# Nanobody edits against an HTH cro/C1-type domain

The site on this bacterial HTH cro/C1-type domain-containing protein mixes hydrophobic side chains with acidic ones across helices and loops. A binder has to cover the greasy surface without burying a carboxylate that has no partner.

Target sequence: MKSLPNIHPGEVLLEEFIVPLGISQNALARATGVPPRRINEIVLGKRSVTADTAVRLAAALGTSERFWLGLQADYDLEEAHRALGPAVDRIARIAA

Starting nanobody: QVQLQESGGGLVQAGGSLRLSCAASGTISILSIMGWYRQAPGKEREFVATIFRRGLAYYADSVKGRFTISRDNAKNTVYLQMNSLKPEDTAVYYCAVDRGLNGYFSSANAYWGQGTQVTVSS

Predicted starting complex, target first:
């Protein structure tokens, strides 16, 4: 069975915030004080949401900061699991 | 001031399917997140699935590929299609609506339904 797509935080930013709010990526860049390239690369899934970006997005969009960092963590963990595959199951638990 | 009404629970044999519904009434944010959690006897309430208003959905690993969450924004209703049910899916299923953008899938900031029992016999 093919795996489900891994959802990058940029897809959430685009589809659940930018589009429904009716704003442009350039407008969001101005509101957050970042270069437009940063917003565009996040939206395209080419750039991670860092803590700096999470603080800025939270302020501009009215979310918690952990909202963005949580989405990024979920993305990164799924990517790591895909890369490791069955090797994770072979890691022995360290006995207490 | 959001009220949630779950329905669709019941008894089903392993391998079977159920479809849960949750209708929300009251004022719901345009950017709301809706979802499902479950609690088996003697266990902590756990995340099952959540869905954003425009349809992006997240699932617990234990249900990926078997459960599908969807929503009908015109009816303020979220659905959970549960296929290939297993005895370990037995739990009370709770609908949740996040109170805005304050919680990343956090139960502390959600409105909760009363729950609907799902029992999967082997």
């Amino acid at each position: 069975m093919k795996s489900l797509p891994n959802i990058h935080p940029g897809e959430v930013l685009l589809e659940e915030f930018i589009v429904p709010l009716g704003i442009s990526q350039n407008a969001l860049a101005r509101a957050t004080g970042v270069p437009p390239r940063r917003i565009n690369e996040i939206v395209l899934g080419k750039r991670s949401v860092t803590a700096d970006t999470a603080v800025r997005l939270a302020a501009a969009l009215g979310t918690s900061e952990r909202f963005w960092l949580g989405l990024q963590a979920d993305y990164d963990l799924e990517e790591a699991h895909r890369a490791l595959g069955p090797a994770v199951d072979r890691i022995a638990r360290i006995a207490a | 001031q959001v009220q949630l009404q779950e329905s669709g629970g019941g008894l089903v044999q392993a391998g079977g399917s159920l479809r849960l519904s949750c209708a929300a009434s009251g004022t719901i944010s345009i950017l709301s997140i809706m979802g499902w959690y479950r609690q088996a006897p003697g266990k902590e309430r756990e995340f099952v699935a959540t869905i954003f208003r425009r349809g992006l959905a997240y699932y617990a690993d234990s249900v990926k590929g078997r459960f599908t969450i969807s929503r009908d924004n015109a009816k303020n209703t979220v659905y959970l299609q549960m296929n290939s049910l297993k005895p370990e899916d037995t739990a009370v299923y709770y609908c949740a609506v996040d109170r805005g953008l304050n919680g990343y899938f956090s139960s502390a900031n959600a409105y909760w339904g009363q729950g609907t029992q799902v029992t999967v016999s082997s």

Numbering is sequential along each chain, not by an antibody scheme. All structures and outcomes were computed, and none was confirmed by experiment.

At the start, the binder's CDR1 lay on target Phe17 and Pro20, its CDR2 spanned target Val12, Glu15 and Glu16, and its CDR3 reached from target Thr63 to Asp74. Each variant was built on the best design so far, called the working design.

## Leu101Ile and Tyr104Thr

These CDR3 edits reduced predicted target engagement. Leu101 had rested on target Phe17 and Thr63, while Tyr104 had covered target Phe67, Gly70 and Leu71 and hydrogen-bonded to Gly70 and Asp74. Threonine has much less reach than tyrosine, but the variant could not be placed reliably, so the cause stayed uncertain. Both edits were dropped.

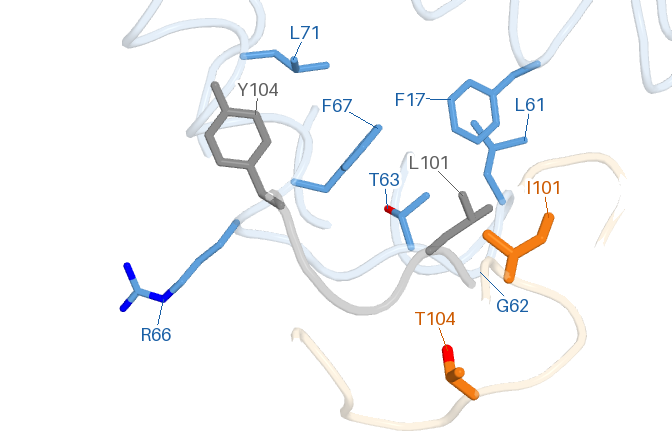
Leu101Ile and Tyr104Thr overlaid on the earlier pose near target Phe17, Thr63 and Phe67, with old side chains gray, new ones orange and target residues blue. The close-ups each come from a single predicted structure, whose polar contacts are dashed; only those that persist from model to model count as bonds in the text.

## Leu56Phe and Leu101Phe

This pair brought a predicted loss in affinity and was discarded. Leu56, in CDR2, had sat against target Ile7, Glu11 and Val12. Rigid rings may have fitted poorly there or at position 101, though no dependable pose emerged to show which.

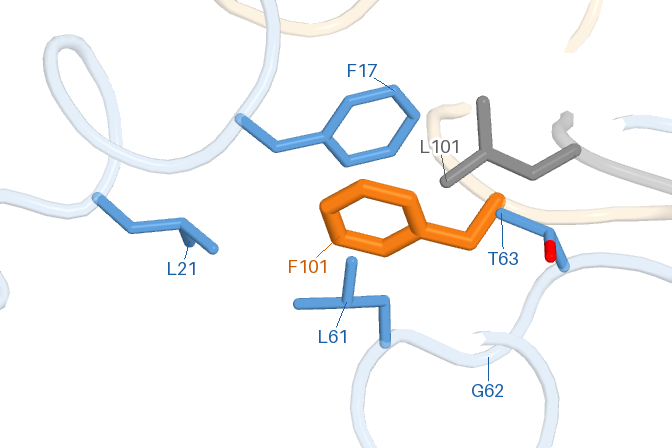
Leu101Phe beside target Phe17, Leu21 and Thr63.

## Leu31Phe, Phe52Trp, Leu56Ile and Tyr104Phe

Predicted affinity went sharply down with these edits, and none was kept. Leu31 had touched target Phe17 and Pro20, and Phe52 had touched target Val12, Glu16 and Phe67. The set enlarged both, reshaped residue 56 and removed the hydrogen-bonding hydroxyl of Tyr104. Its placement was too uncertain to single out a cause.

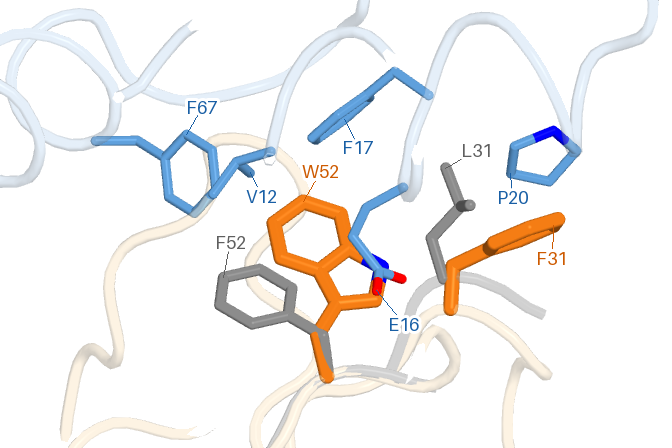
Leu31Phe and Phe52Trp overlaid on the earlier pose near target Val12, Phe17 and Phe67.

## Arg53His

This CDR2 edit left predicted engagement comparable to the working design. Arg53 had only grazed target Glu16, whereas His53 bonded to it through the binder's backbone, in a different pose. The arginine's charge apparently contributed little. The working design stayed unchanged.

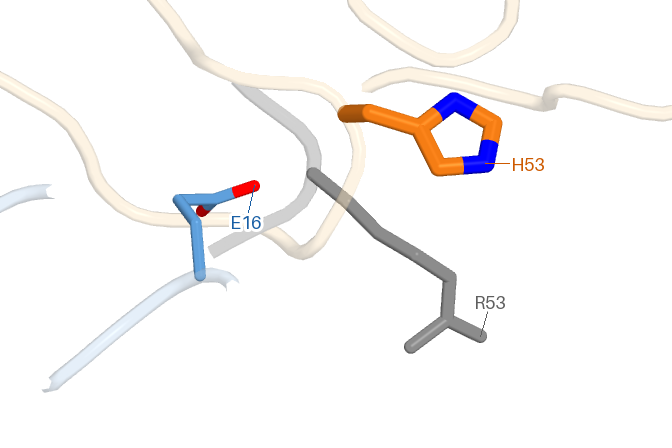
Arg53His next to target Glu16.

## Arg53His, Tyr59Phe, Leu101Gly and Tyr104Ser

This combination gave a predicted gain in affinity and became the working design. His53 again made its backbone bond to target Glu16, and Phe59 brushed target Pro5, where tyrosine had made no steady contact. Gly101 and Ser104 gave up the extensive CDR3 contacts, keeping only faint ones with target Phe67 and Asp74, respectively.

The binder shifted: Leu31 reached target Thr63, and framework Phe47 met target Leu4 and Pro5. Meanwhile, Arg54 lost its salt bridge to target Glu15, and Tyr58 left target Leu71. A slimmer CDR3 may have allowed a better overall fit, but no single edit could take the credit.

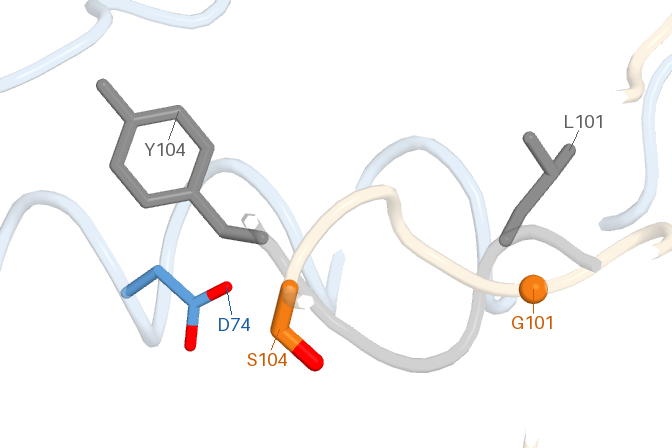
Tyr104Ser and Leu101Gly near target Asp74, with the old binder overlaid on the new pose.

## Leu31Phe

On its own, this CDR1 edit raised predicted affinity and was carried forward. Leucine had touched target Phe17 and Thr63, and the ring added target Gly62 and Phe67, probably filling this partly aromatic patch more fully. Phe52 also reached target Leu71, and the backbones of Leu56 and Gly101 bonded to target Glu16 and Ser64, respectively, although Asn102 lost its packing with target Gly70. The same edit had been in an earlier losing set, with different companions and a bulkier CDR3.

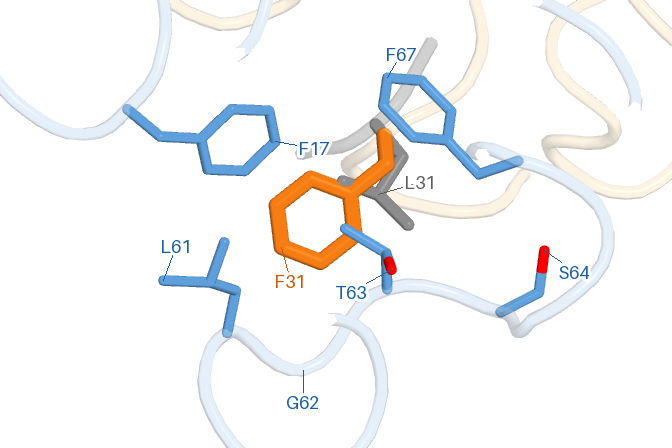
Leu31Phe among target Phe17, Gly62, Thr63 and Phe67.

## Tyr58Arg

This CDR2 edit greatly reduced predicted engagement and was rejected. Tyr58 had lain across target Pro5, Ile7 and Glu11 and hydrogen-bonded to Glu11. Arginine could in principle pair with that glutamate, yet no reliable arrangement was found. The position probably needed the flat ring against the hydrophobic residues more than it needed charge.

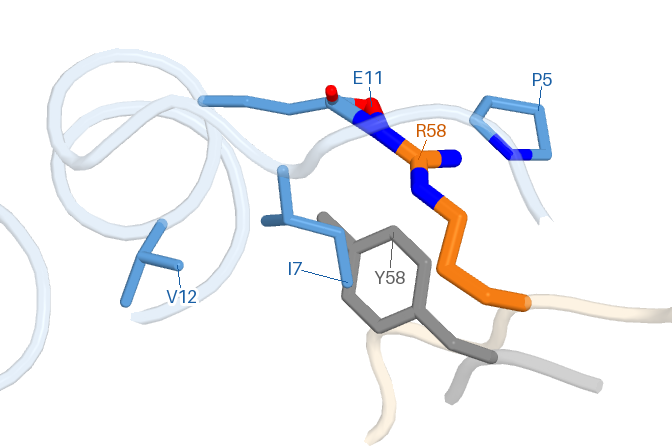
Tyr58Arg beside target Pro5, Ile7 and Glu11.

## Gly101Ser and Gly103Arg

These CDR3 edits produced a predicted loss in affinity and were not kept. Arg103 leaned on target Asp74 and made a backbone hydrogen bond to it, but formed no salt bridge. Ser101 merely skimmed target Gly70 and Asp74. The glycines' backbone bonds, from 101 to target Ser64 and from 103 to target Leu71, disappeared, suggesting that the added side chains had displaced the loop.

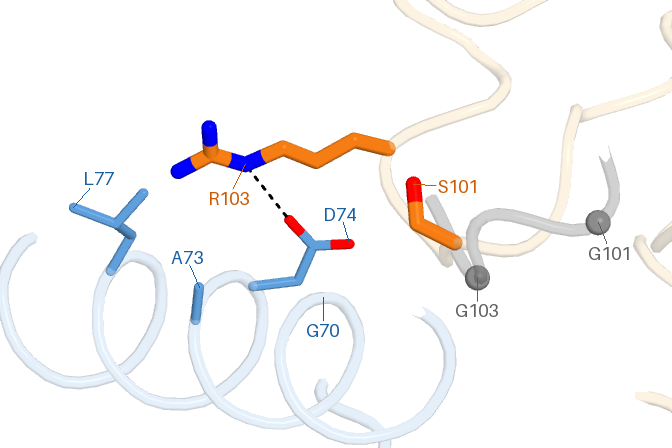
Gly103Arg and Gly101Ser near target Gly70 and Asp74, with the old binder overlaid on the new pose.

## Phe105Leu and Ala108Gly

Predicted affinity went up with this CDR3 pair, which entered the working design. Phe105 had contacted target Leu4 and Ile7 and made a backbone bond to target Asp74, while Leu105 only brushed Asp74. Position 108 had no steady contact before or after.

Elsewhere, Phe52 gained target Ile7, the backbone of Gly55 bonded to target Glu16, and Ser106 bonded to target Asp74, though Phe31 lost target Phe67. A smaller side chain or a more flexible loop may have let these neighbours settle, but the edits were not tested separately.

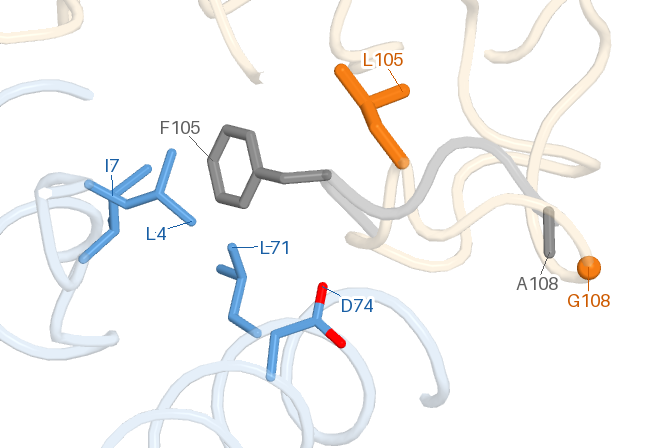
Phe105Leu and Ala108Gly with target Leu4, Ile7, Leu71 and Asp74.

## Phe59Tyr, Gly101Leu, Gly103Leu and Leu105Gly

This set reduced predicted engagement severely and was discarded. Gly101 had held its backbone bond to target Ser64, while the other three positions made only light contacts, Gly103 along the target helix from Arg66 to Asp74. Two leucines could have crowded that approach, although the variant had no trustworthy pose to confirm it.

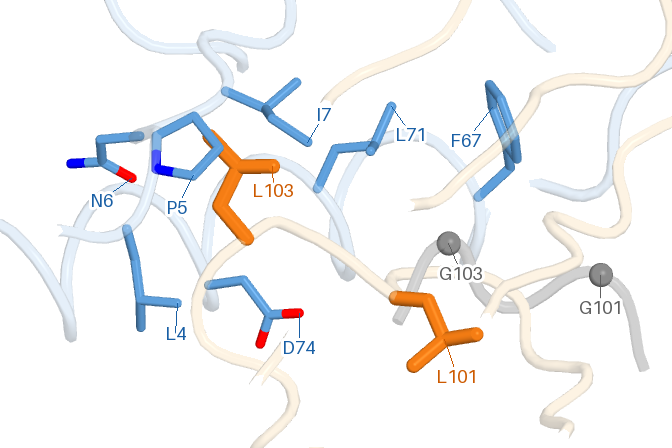
Gly103Leu and Gly101Leu overlaid on the earlier pose near target Phe67, Leu71 and Asp74.

## Arg54Val, Gly101Tyr, Asn102Phe and Gly103Lys

These edits gave a large predicted loss in affinity and were dropped. Arg54 had lain along target Glu16 and Pro20, and its side chain had hydrogen-bonded to the Glu16 backbone, which valine cannot do. The other edits loaded bulk into a CDR3 stretch that skimmed target Ser64, Phe67 and Leu71. Either change could explain why the binding mode became uncertain.

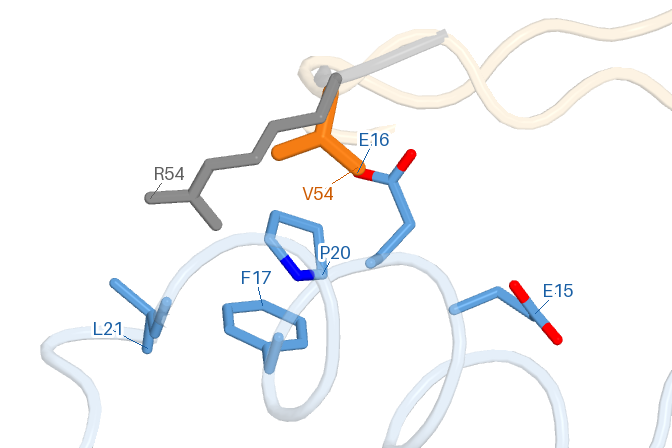
Arg54Val overlaid on the earlier pose near target Glu15, Glu16 and Pro20.

## Gly55Asn and Asn102Tyr

Predicted affinity went down with this pair, so the working design stood. Tyr102 settled against target Arg66, which asparagine had only grazed. However, residues 55 and 56 both lost their backbone bonds to target Glu16, and Phe52 left target Ile7. The disturbance in CDR2 seemed to outweigh the new contact.

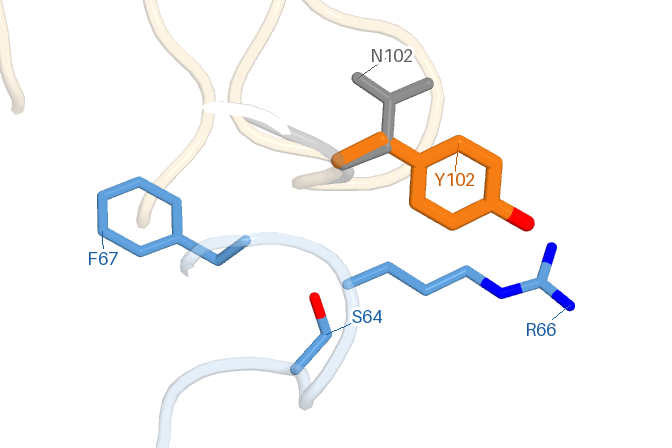
Asn102Tyr beside target Ser64, Arg66 and Phe67.

## Gly55Ile and Leu56Glu

These CDR2 edits cut predicted engagement sharply and were rejected. Both backbones had bonded to target Glu16, and Leu56 had covered target Val12, Glu15 and Glu16. The variant could not be positioned with confidence. Plausibly, branched isoleucine strained the turn, or the new carboxylate was repelled by the target's glutamates.

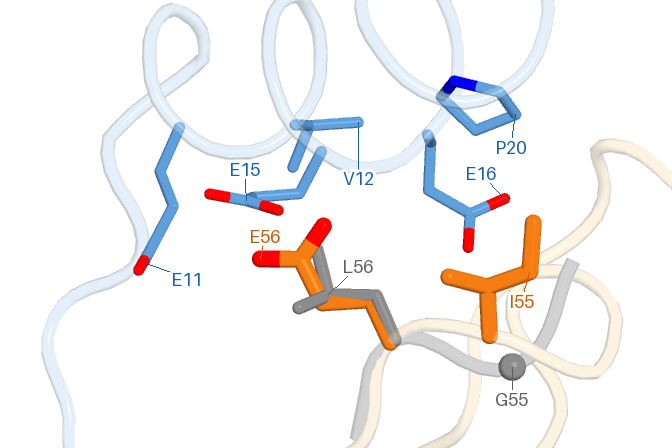
Leu56Glu and Gly55Ile overlaid on the earlier pose near target Val12, Glu15 and Glu16.

## Arg54Lys, Leu56Ile, Ser104Tyr and Ser106Gly

This variant showed a large predicted loss in affinity and was set aside. Lys54 kept its own backbone bond to target Glu16 but lacked arginine's bond to that residue's backbone, and Gly106 lost serine's bond to target Asp74. Ile56 spread onto target Ile7 and Glu11, and Tyr104 bonded to target Gly70 as well as Asp74.

The pose shifted, creating contacts with target Pro20, Leu21 and Leu71 but pulling Phe31 off target Gly62 and Thr63, and Phe47 off target Leu4. The new contacts apparently did not replace the old ones in value.

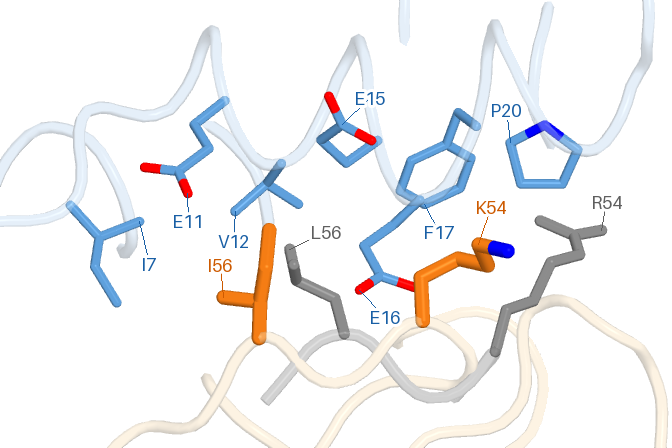
Leu56Ile and Arg54Lys near target Ile7, Val12, Glu16 and Pro20.

## Ile33Val, Phe52Ile, His53Thr and Asp98Thr

Predicted affinity fell steeply with these edits, and none was retained. Phe52 had bridged target Ile7, Val12, Glu16, Phe67 and Leu71. Ile33 had rested on target Phe67, Asp98 had brushed it, and the His53 backbone had bonded to target Glu16. Shrinking residues 33 and 52 may have left a hydrophobic gap, though the pose was too doubtful to tell.

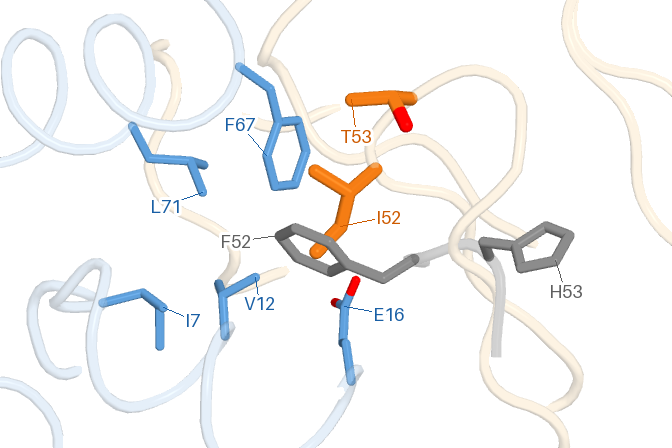
Phe52Ile and His53Thr near target Val12, Glu16, Phe67 and Leu71.

## Phe31Leu, Gly55Leu, Leu56Tyr and Gly101Ala

This set left predicted engagement far below the working design and was discarded. It removed the ring lying on target Phe17, Gly62 and Thr63, and enlarged three residues whose backbones bonded to target Glu16 or Ser64. No credible pose resulted, and only position 31 had separate evidence, which favored phenylalanine.

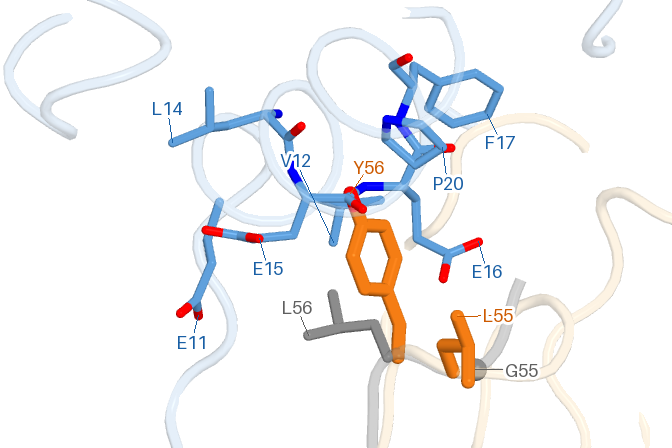
Leu56Tyr and Gly55Leu overlaid on the earlier pose near target Val12, Glu15 and Glu16.

## The resulting design

The best design carried Leu31Phe, Arg53His, Tyr59Phe, Leu101Gly, Tyr104Ser, Phe105Leu and Ala108Gly. Its predicted binding was far better than that of the starting nanobody, and its interface was modelled with confidence.

Final sequence: QVQLQESGGGLVQAGGSLRLSCAASGTISIFSIMGWYRQAPGKEREFVATIFHRGLAYFADSVKGRFTISRDNAKNTVYLQMNSLKPEDTAVYYCAVDRGGNGSLSSGNAYWGQGTQVTVSS

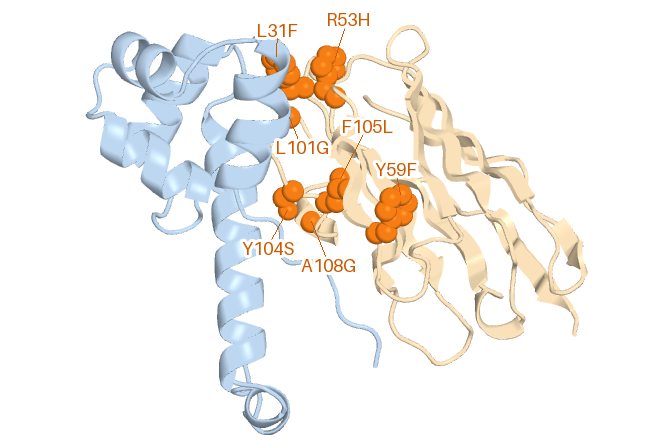
The whole final complex, with the target pale blue, the binder pale orange and side chains that differ from the start as orange spheres.

## What the predictions favored

The predictions favored aromatic rings on the target's hydrophobic patches: Phe31 on target Phe17 and Thr63, Phe52 among target Ile7, Val12, Phe67 and Leu71, and Tyr58 over target Pro5 and Ile7. Single edits supported the choices at 31 and 58. Ile33 and Phe47 extended this cover to target Phe67 and Leu4, respectively.

The acidic residues were met with hydrogen bonds rather than salt bridges. The backbone of binder residues 53 to 56 held target Glu16, with arginine at 54, glycine at 55 and leucine at 56. Tyr58 bonded to target Glu11, and Ser104 and Ser106 to target Asp74. A slim CDR3 was favored, with glycine at 103 and at 101, whose backbone bonded to target Ser64.

The clearest change to avoid was arginine in place of the ring at 58. On weaker evidence from combined edits, the predictions also disfavored side chains at 55, 101 and 103, an acid at 56, and trading the ring at 52 for a smaller side chain.